Biochemist: What surface does the binder cover, and what is the target?

Structural biologist: The target is NADH-quinone oxidoreductase subunit C from Chloroflexota, possibly just one domain of it. The binder covers a helix near its N-terminus, plus neighboring strands and loops. All structures and outcomes here are computed, with no experimental check.

Biochemist: The target sequence is: MLATDDAVVHAERLPEVARYLRDTLGYTYLSNITAVDYIADGVIELVYHFYSLQGGPPLVVKTRVPRDNPSVPSLTPEWPGADLQEREAYDLYGVIFPGHPDLRRVYMWEEFEGFPMRKDFPKQGDKYLASEDEE

The starting design, a 92-residue minibinder, is: SHFIIDLDEEELESIIAVAFKLFKNQLKAKGSDKDVDKEEFREAFKEVRKKGLKSIDDIVDFLKEKLGLDDKDAELLKQTLKFIELIVEFNQ

Here is the predicted structure of the unmutated complex.
């Protein structure tokens, strides 16, 4: 299990948690969404940084979804600044964000196969790595 | 309903860490001069579990006395614990 001192929530509850942070605790600014491929644990982890307008350190919220079908509800409808970062996670890691208004690739072209930031993404010349092998 | 009592030790330590960070931030944001010690908070929170306190109001009343909080700071603690309850309820 991935140990952390940050809040970890089920993906389906993320919008409710984010709303409580925004509306009750004053964390109105969502600054970062990043993805981490924990291939050995079979999950992709999404990491959200929420900041208070009063200042101070961010509150970090994490969610973990299965690598074979990663899905996290989009925050873009209520946090428009999430748009590009959700698209980046989709493009590079293959995370789907239900509710995103226009989920499409950012860096890779449309015909590109696969998700290049995944740990098992094939390199050119590595066609015999089918792979779930570690690095 | 089983807010803190049913957590394993790893879950409990994680929840305590989140609660402390939030509470400290809320105190600073609202202009409180209260400086809550991390270890003191942690030990007080573990006593909540040991005493079997279940409701947020009972937990806040205990922590208020234990940590020497005034009414304003106790309300901030209450808001913090409601967030923790939200996280625990959804992850169970």
């Amino acid at each position: 299990m991935l140990a952390t001192d940050d809040a970890v929530v089920h993906a389906e509850r993320l919008p409710e948690v984010a709303r409580y942070l925004r509306d009750t605790l004053g964390y109105t600014y969502l600054s970062n969404i990043t993805a981490v491929d924990y291939i050995a644990d079979g999950v992709i982890e999404l990491v959200y940084h929420f900041y208070s307008l009063q200042g101070g350190p961010p509150l970090v919220v994490k969610t973990r979804v299965p690598r074979d079908n990663p899905s996290v509800p989009s925050l873009t409808p209520e946090w428009p600044g999430a748009d590009l970062q959700e698209r980046e996670a989709y493009d590079l890691y293959g995370v789907i964000f239900p509710g995103h208004p226009d989920l499409r690739r950012v860096y890779m072209w449309e015909e590109f196969e696969g998700f290049p930031m995944r740990k098992d993404f094939p390199k050119q010349g590595d066609k015999y790595l089918a792979s779930e092998d570690e690095e | 309903s089983h807010f803190i009592i049913d957590l394993d030790e790893e879950e409990l330590e994680s929840i305590i860490a989140v609660a402390f960070k939030l509470f400290k931030n809320q105190l600073k944001a609202k202009g409180s001069d209260k400086d809550v010690d991390k270890e003191e908070f942690r030990e007080a929170f573990k006593e909540v579990r040991k005493k079997g306190l279940k409701s947020i109001d009972d937990i806040v009343d205990f922590l208020k006395e234990k940590l020497g909080l005034d009414d304003k700071d106790a309300e901030l603690l209450k808001q913090t614990l409601k967030f923790i309850e939200l996280i625990v309820e959804f992850n169970q």

The first design swaps four binder residues: K21Y, N25F, L86I and I87M. What do the originals touch?

Structural biologist: In binder helix 1, K21 hydrogen-bonds to the target's D5 backbone and forms a salt bridge with D6, while N25 hydrogen-bonds to target Y27 and contacts P57. In helix 4, L86 rests on target V17 and Y20, and I87 on A7 and V9. The design ranks far lower, with no reliable placement. Losing polar partners may contribute, but no swap is isolated.

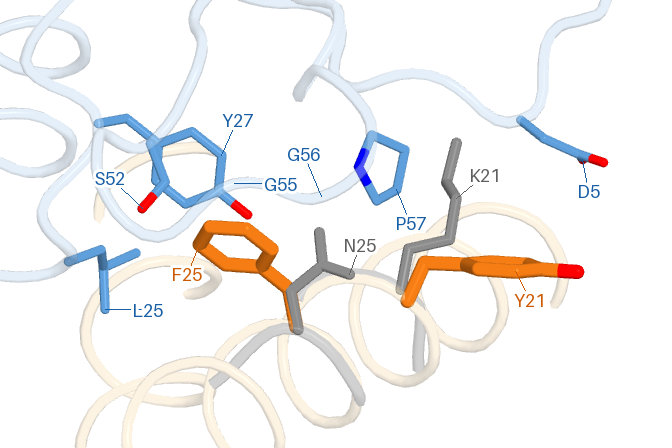
K21Y and N25F overlaid on the earlier pose near target D5, Y27 and P57, with old side chains gray, new ones orange and target residues blue. Here and below, any dashes link polar atoms that lie close in one sampled model; a bond that most other predictions lack is treated as absent in the text.

Biochemist: What about A17K, where the helix 1 alanine lies against target D5?

Structural biologist: The predicted effect is about neutral. Lysine keeps that contact and adds a salt bridge to D5, whose benefit may be offset by the cost of shedding water. The start remains the working design.

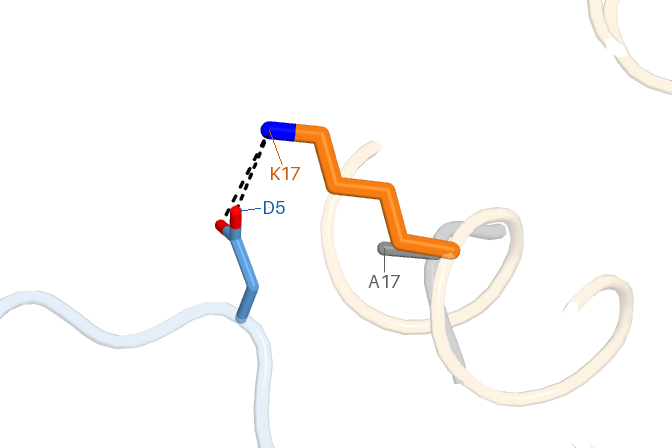
A17K beside target D5.

Biochemist: And K21E, A29E, L86V and F90M together?

Structural biologist: Besides changing K21 and L86, these replace helix 1's A29, against target Q54, and F90, a loop residue against target R13. The set is computed to be very unfavorable and finds no dependable pose. Glutamate at 21 might be repelled by the target's aspartates.

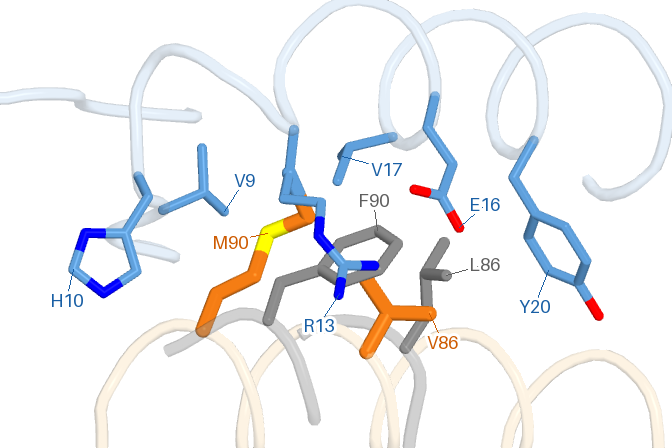
F90M and L86V near target R13, V17 and Y20.

Biochemist: How does L86Y fare alone, at the leucine touching target V17 and Y20?

Structural biologist: It is expected to reduce affinity greatly, and the docking becomes uncertain. Leucine's size and shape probably suit this spot on the target helix better than a bulky, polar-tipped ring.

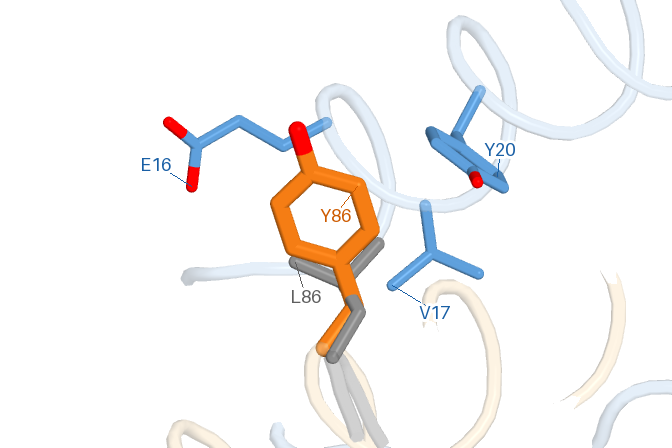
L86Y beside target E16, V17 and Y20.

Biochemist: Suppose we combine S14L, K21G, N25F and F90L.

Structural biologist: S14, in helix 1, hydrogen-bonds to the target's T4 backbone; the others meet target D5, D6, Y27, P57 and R13. The predicted effect is strongly negative, with no settled pose. Three hydrogen-bonding side chains vanish at once, a plausible cause.

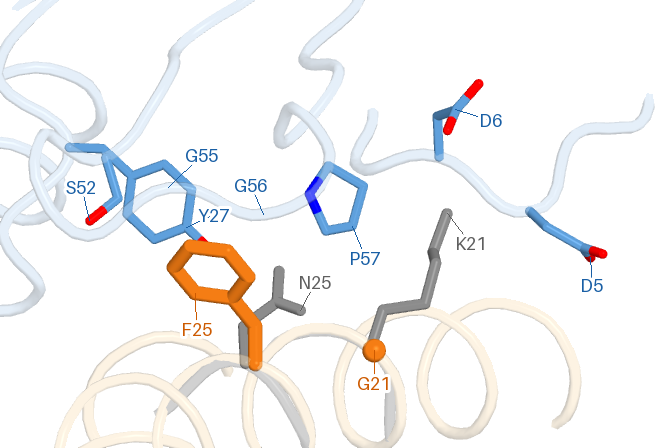
N25F and K21G overlaid on the earlier pose near target D5, D6, Y27 and P57.

Biochemist: What happens with Q26L, A29R, F83M and I87E?

Structural biologist: Q26, in helix 1, touches target L25, near A29's contact with Q54. F83, a helix 4 neighbor of I87, nestles among target V17, Y20, L21, L25 and L59. This ranks far lower and cannot be placed with confidence. Putting a charge against nonpolar target A7 and V9 could be costly, though the other swaps may matter too.

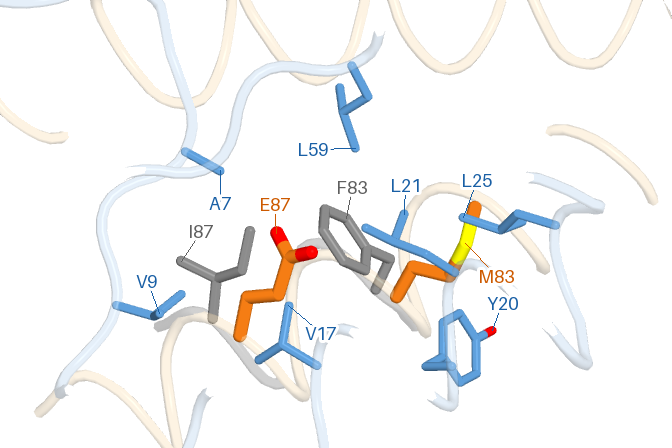
F83M and I87E overlaid on the earlier pose near target A7, V9, Y20 and L25.

Biochemist: And A29Y, F83M and I87V, at the residues facing target Q54, that hydrophobic cluster, and A7 and V9?

Structural biologist: The combination is computed to be unfavorable. Y29 meets target S52 instead, M83 loses target V17 and L59, and V87 keeps only V9. Thinner nonpolar packing is a likely explanation.

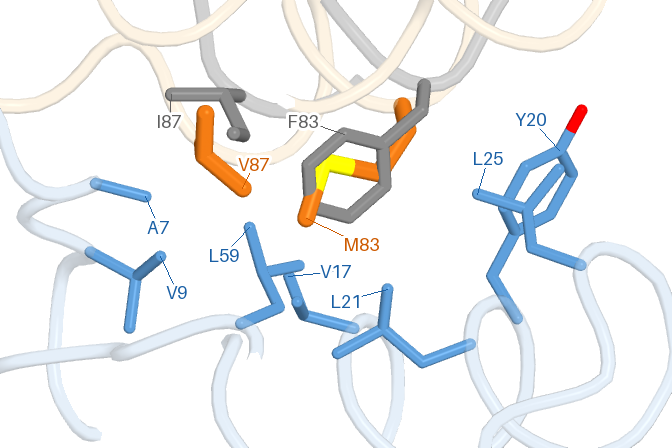
F83M and I87V among target A7, V9, V17, L25 and L59.

Biochemist: How about S14E, F83M, I87Y and F90Q?

Structural biologist: These alter the bond to target T4, two hydrophobic contacts and the ring against target R13. The design is expected to reduce affinity sharply. No trustworthy pose emerges, so the contacts cannot say why.

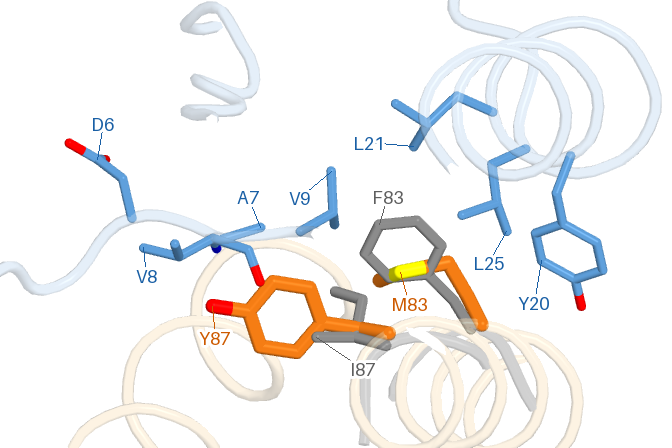
F83M and I87Y overlaid on the earlier pose near target A7, V9, Y20 and L25.

Biochemist: Next come K21H, F83P and N91L.

Structural biologist: K21 pairs with target D6, F83 fills the cluster, and N91, in the final loop, has no lasting partner. The predicted effect is heavily negative, and the placement is unreliable. Proline removes the aromatic ring and may distort helix 4.

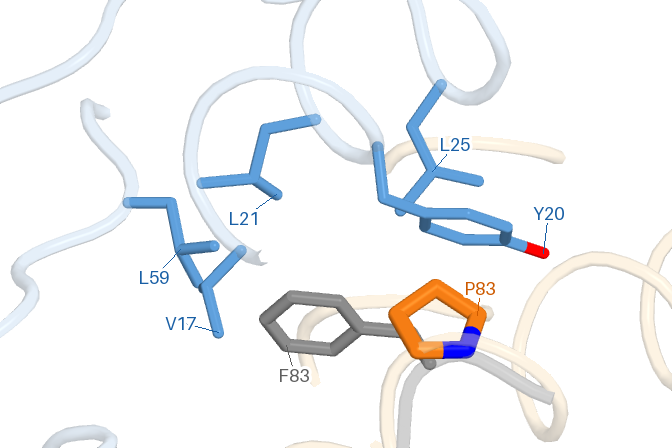
F83P overlaid on the earlier pose near target V17, Y20, L21, L25 and L59.

Biochemist: What of L22I, A29T, F83L and L86A?

Structural biologist: L22, in helix 1, leans on target L25 and Y27, A29 on Q54, and the helix 4 pair on the target helix. The design ranks much lower, without a convincing pose. Shrinking both F83 and L86 may leave the hydrophobic surface underfilled.

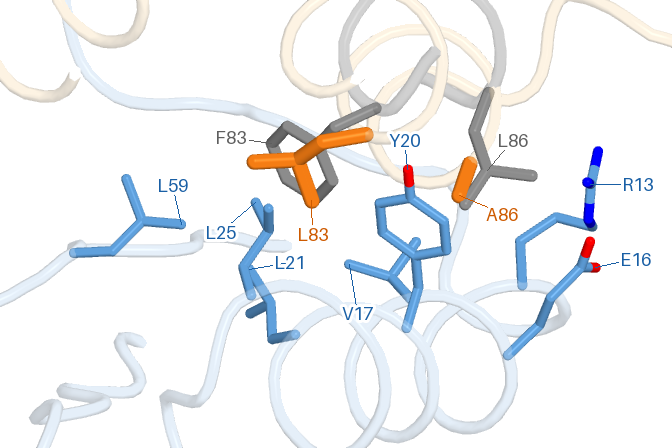
F83L and L86A near target V17, Y20, L21 and L25.

Biochemist: And A17P, Q79M and F83M?

Structural biologist: A17 touches target D5 and F83 the cluster, while helix 4's Q79 touches target T24 and hydrogen-bonds to Y20 through its own backbone. This is computed to be highly unfavorable, with no clear docking. A proline within helix 1 and the missing ring are both suspects.

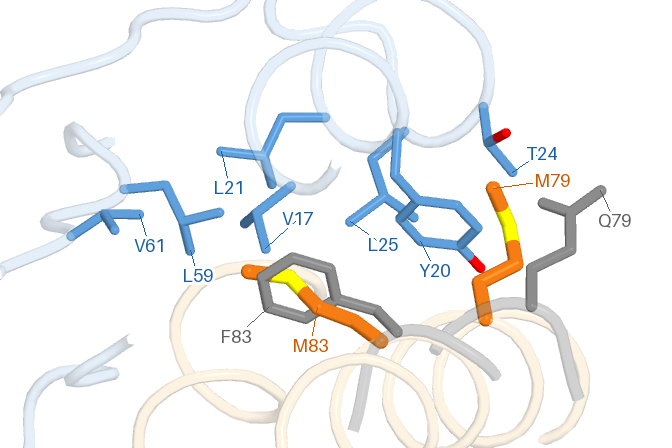
F83M and Q79M near target Y20, T24 and L25.

Biochemist: What does Q79F do alone, beside target Y20 and T24?

Structural biologist: It ranks lower. Both contacts survive, so they don't explain the drop. The working design is still the start.

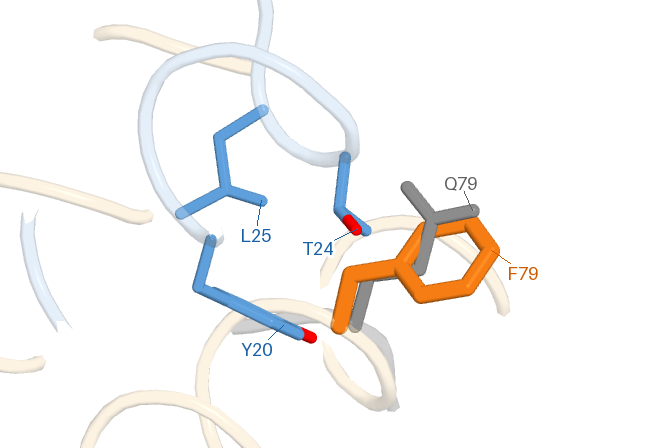
Q79F beside target Y20, T24 and L25.

Biochemist: Now take F90P, replacing the ring against target R13.

Structural biologist: It is expected to enhance affinity greatly and enters the working design. Proline only grazes target H10 and R13, but binder E89 gains a backbone hydrogen bond to R13, and N91 settles against that arginine. Proline's restricted backbone may shape the loop so that its neighbors engage.

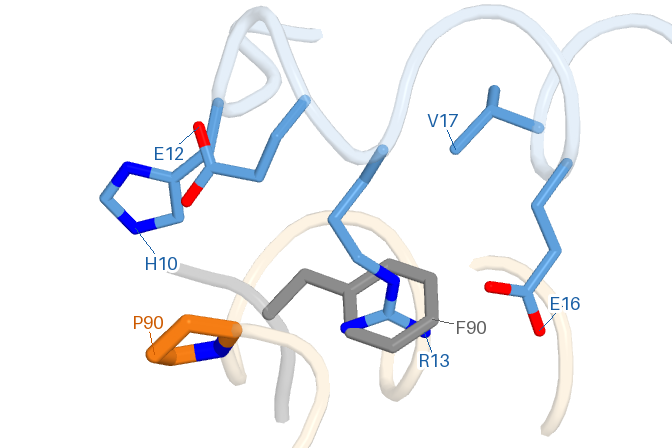
F90P near target H10, E12 and R13.

Biochemist: On that background, what about E10N, A17P, N25I and E89I?

Structural biologist: E10, in helix 1, brushes target M1 and A3. A17 meets target D5, N25 bonds to Y27, and E89 to R13. The predicted effect is strongly negative. N10 has no partner, P17 scarcely reaches D5, and I25 keeps only P57, though I89 retains the backbone bond. Binder S14 and K21 lose their bonds to the target backbone as other helix 1 contacts shift, suggesting that proline disturbs this helix.

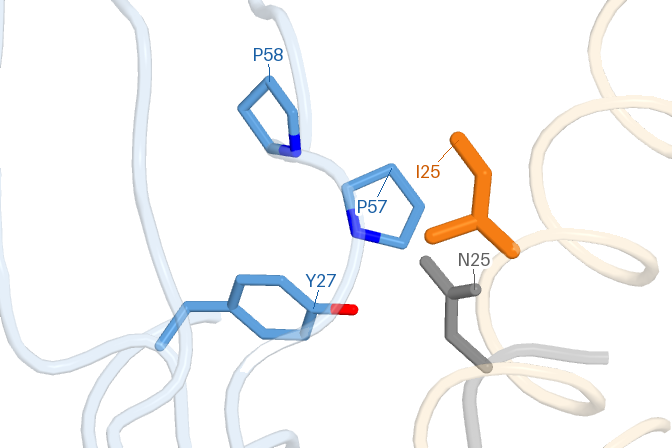
N25I near target Y27, P57 and P58.

Biochemist: And S14R, V18N, Q79V and L86Q?

Structural biologist: S14 bonds to target T4, and its helix neighbor V18 touches D6 and A7. Q79 meets target Y20 and T24, and L86 now rests on E16 and Y20. The design ranks far lower, with no credible pose. Turning two nonpolar contacts polar may contribute.

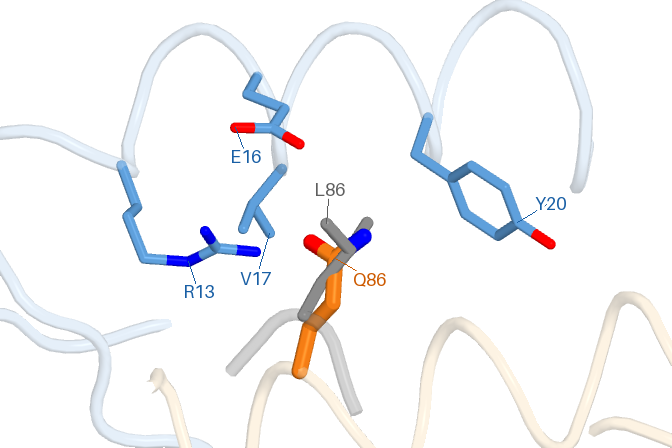
L86Q near target E16, V17 and Y20.

Biochemist: What comes of I56V, Q79K, K82R and N91V?

Structural biologist: I56, in helix 3, has no regular target contact. Q79 meets target Y20 and T24, helix 4's K82 just reaches Y20, and N91 touches R13. The set is computed to be favorable, and all four join the working design. V56 stays uninvolved, K79 keeps the old contacts, R82 lies against target Y20, and V91 spans H10, E12 and R13. Broader packing may outweigh the loss of E89's backbone bond, but no single swap can be credited.

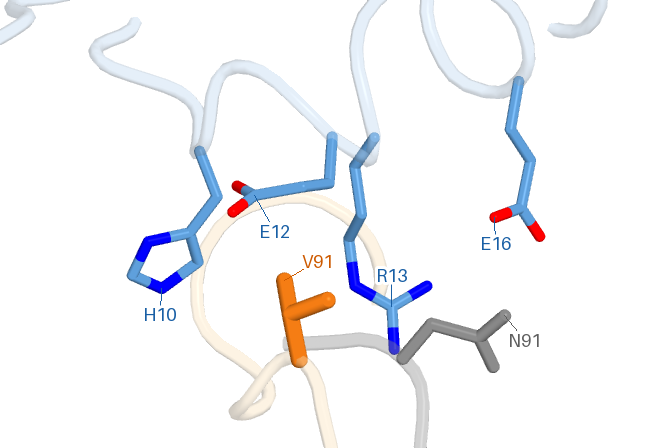
N91V near target H10, E12 and R13.

Biochemist: How do D6G, T80V and E89D compare with that?

Structural biologist: The binder's loop residue D6 and helix 4's T80 lack stable target contacts, and E89 only skims target H10 and R13. The predicted effect is positive, so all three are kept. G6 remains uninvolved, V80 brushes target L25, and D89 restores the backbone bond to R13. Binder V18 shifts from target D6 to D5, N25 leans on Y27, and K21 trades its D5 backbone bond and D6 salt bridge for a bond to the P58 backbone. The restored loop bond may help, though its share is unclear.

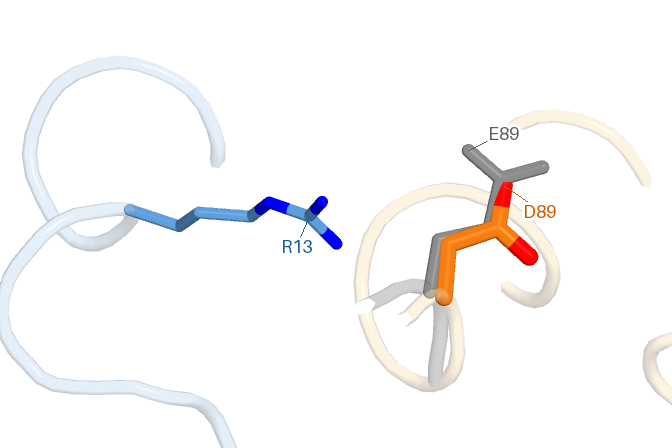
E89D beside target R13.

Biochemist: And F20L, at a helix 1 residue with no sustained target contact?

Structural biologist: It ranks about the same and is not kept. Leucine also stays clear of the target, which probably explains the indifference.

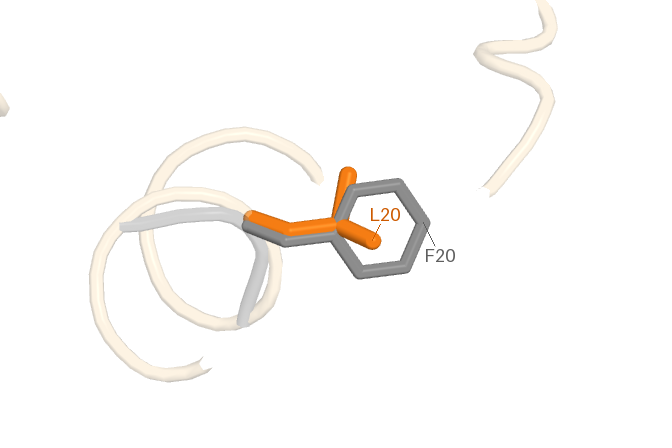
F20L, with no target residue close enough to draw.

Biochemist: Which design comes out best overall?

Structural biologist: The one carrying D6G, I56V, Q79K, T80V, K82R, E89D, F90P and N91V. It ranks far higher than the start, with a confidently predicted interface.

Its sequence is: SHFIIGLDEEELESIIAVAFKLFKNQLKAKGSDKDVDKEEFREAFKEVRKKGLKSVDDIVDFLKEKLGLDDKDAELLKKVLRFIELIVDPVQ

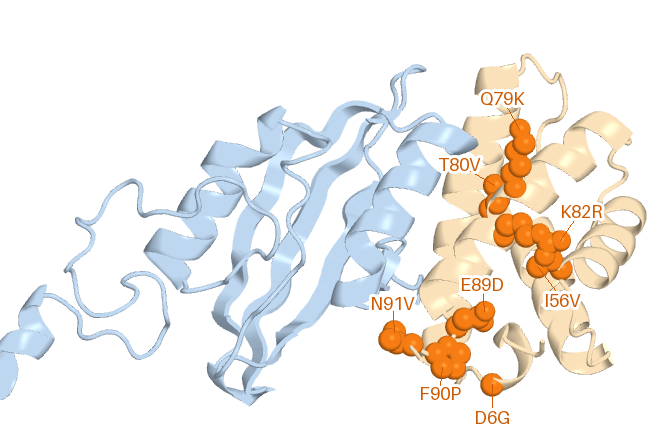
The final complex, with the target pale blue, the binder pale orange and side chains changed from the start as orange spheres.

Biochemist: So what does this target want from a binder?

Structural biologist: The predictions favor a hydrophobic center: phenylalanine at binder 83 among target V17, Y20, L21, L25 and L59, flanked by aliphatic L22, L86 and I87. Along helix 1, the best design keeps S14 bonded to target T4, A17, V18 and a positive K21 against D5, and polar N25 and Q26 bonded to S52 and the L25 backbone. Much of that support comes from combined swaps, so individual requirements are tentative.

The clearest gain is proline at binder 90, in a loop whose backbone hydrogen-bonds to target R13. K79 and R82 beside target Y20, with D89 and V91 in that loop, are favored as parts of groups. The predictions argue against tyrosine at 86 and phenylalanine at 79 and, less directly, against prolines inside the contacting helices or smaller or charged residues in the hydrophobic center.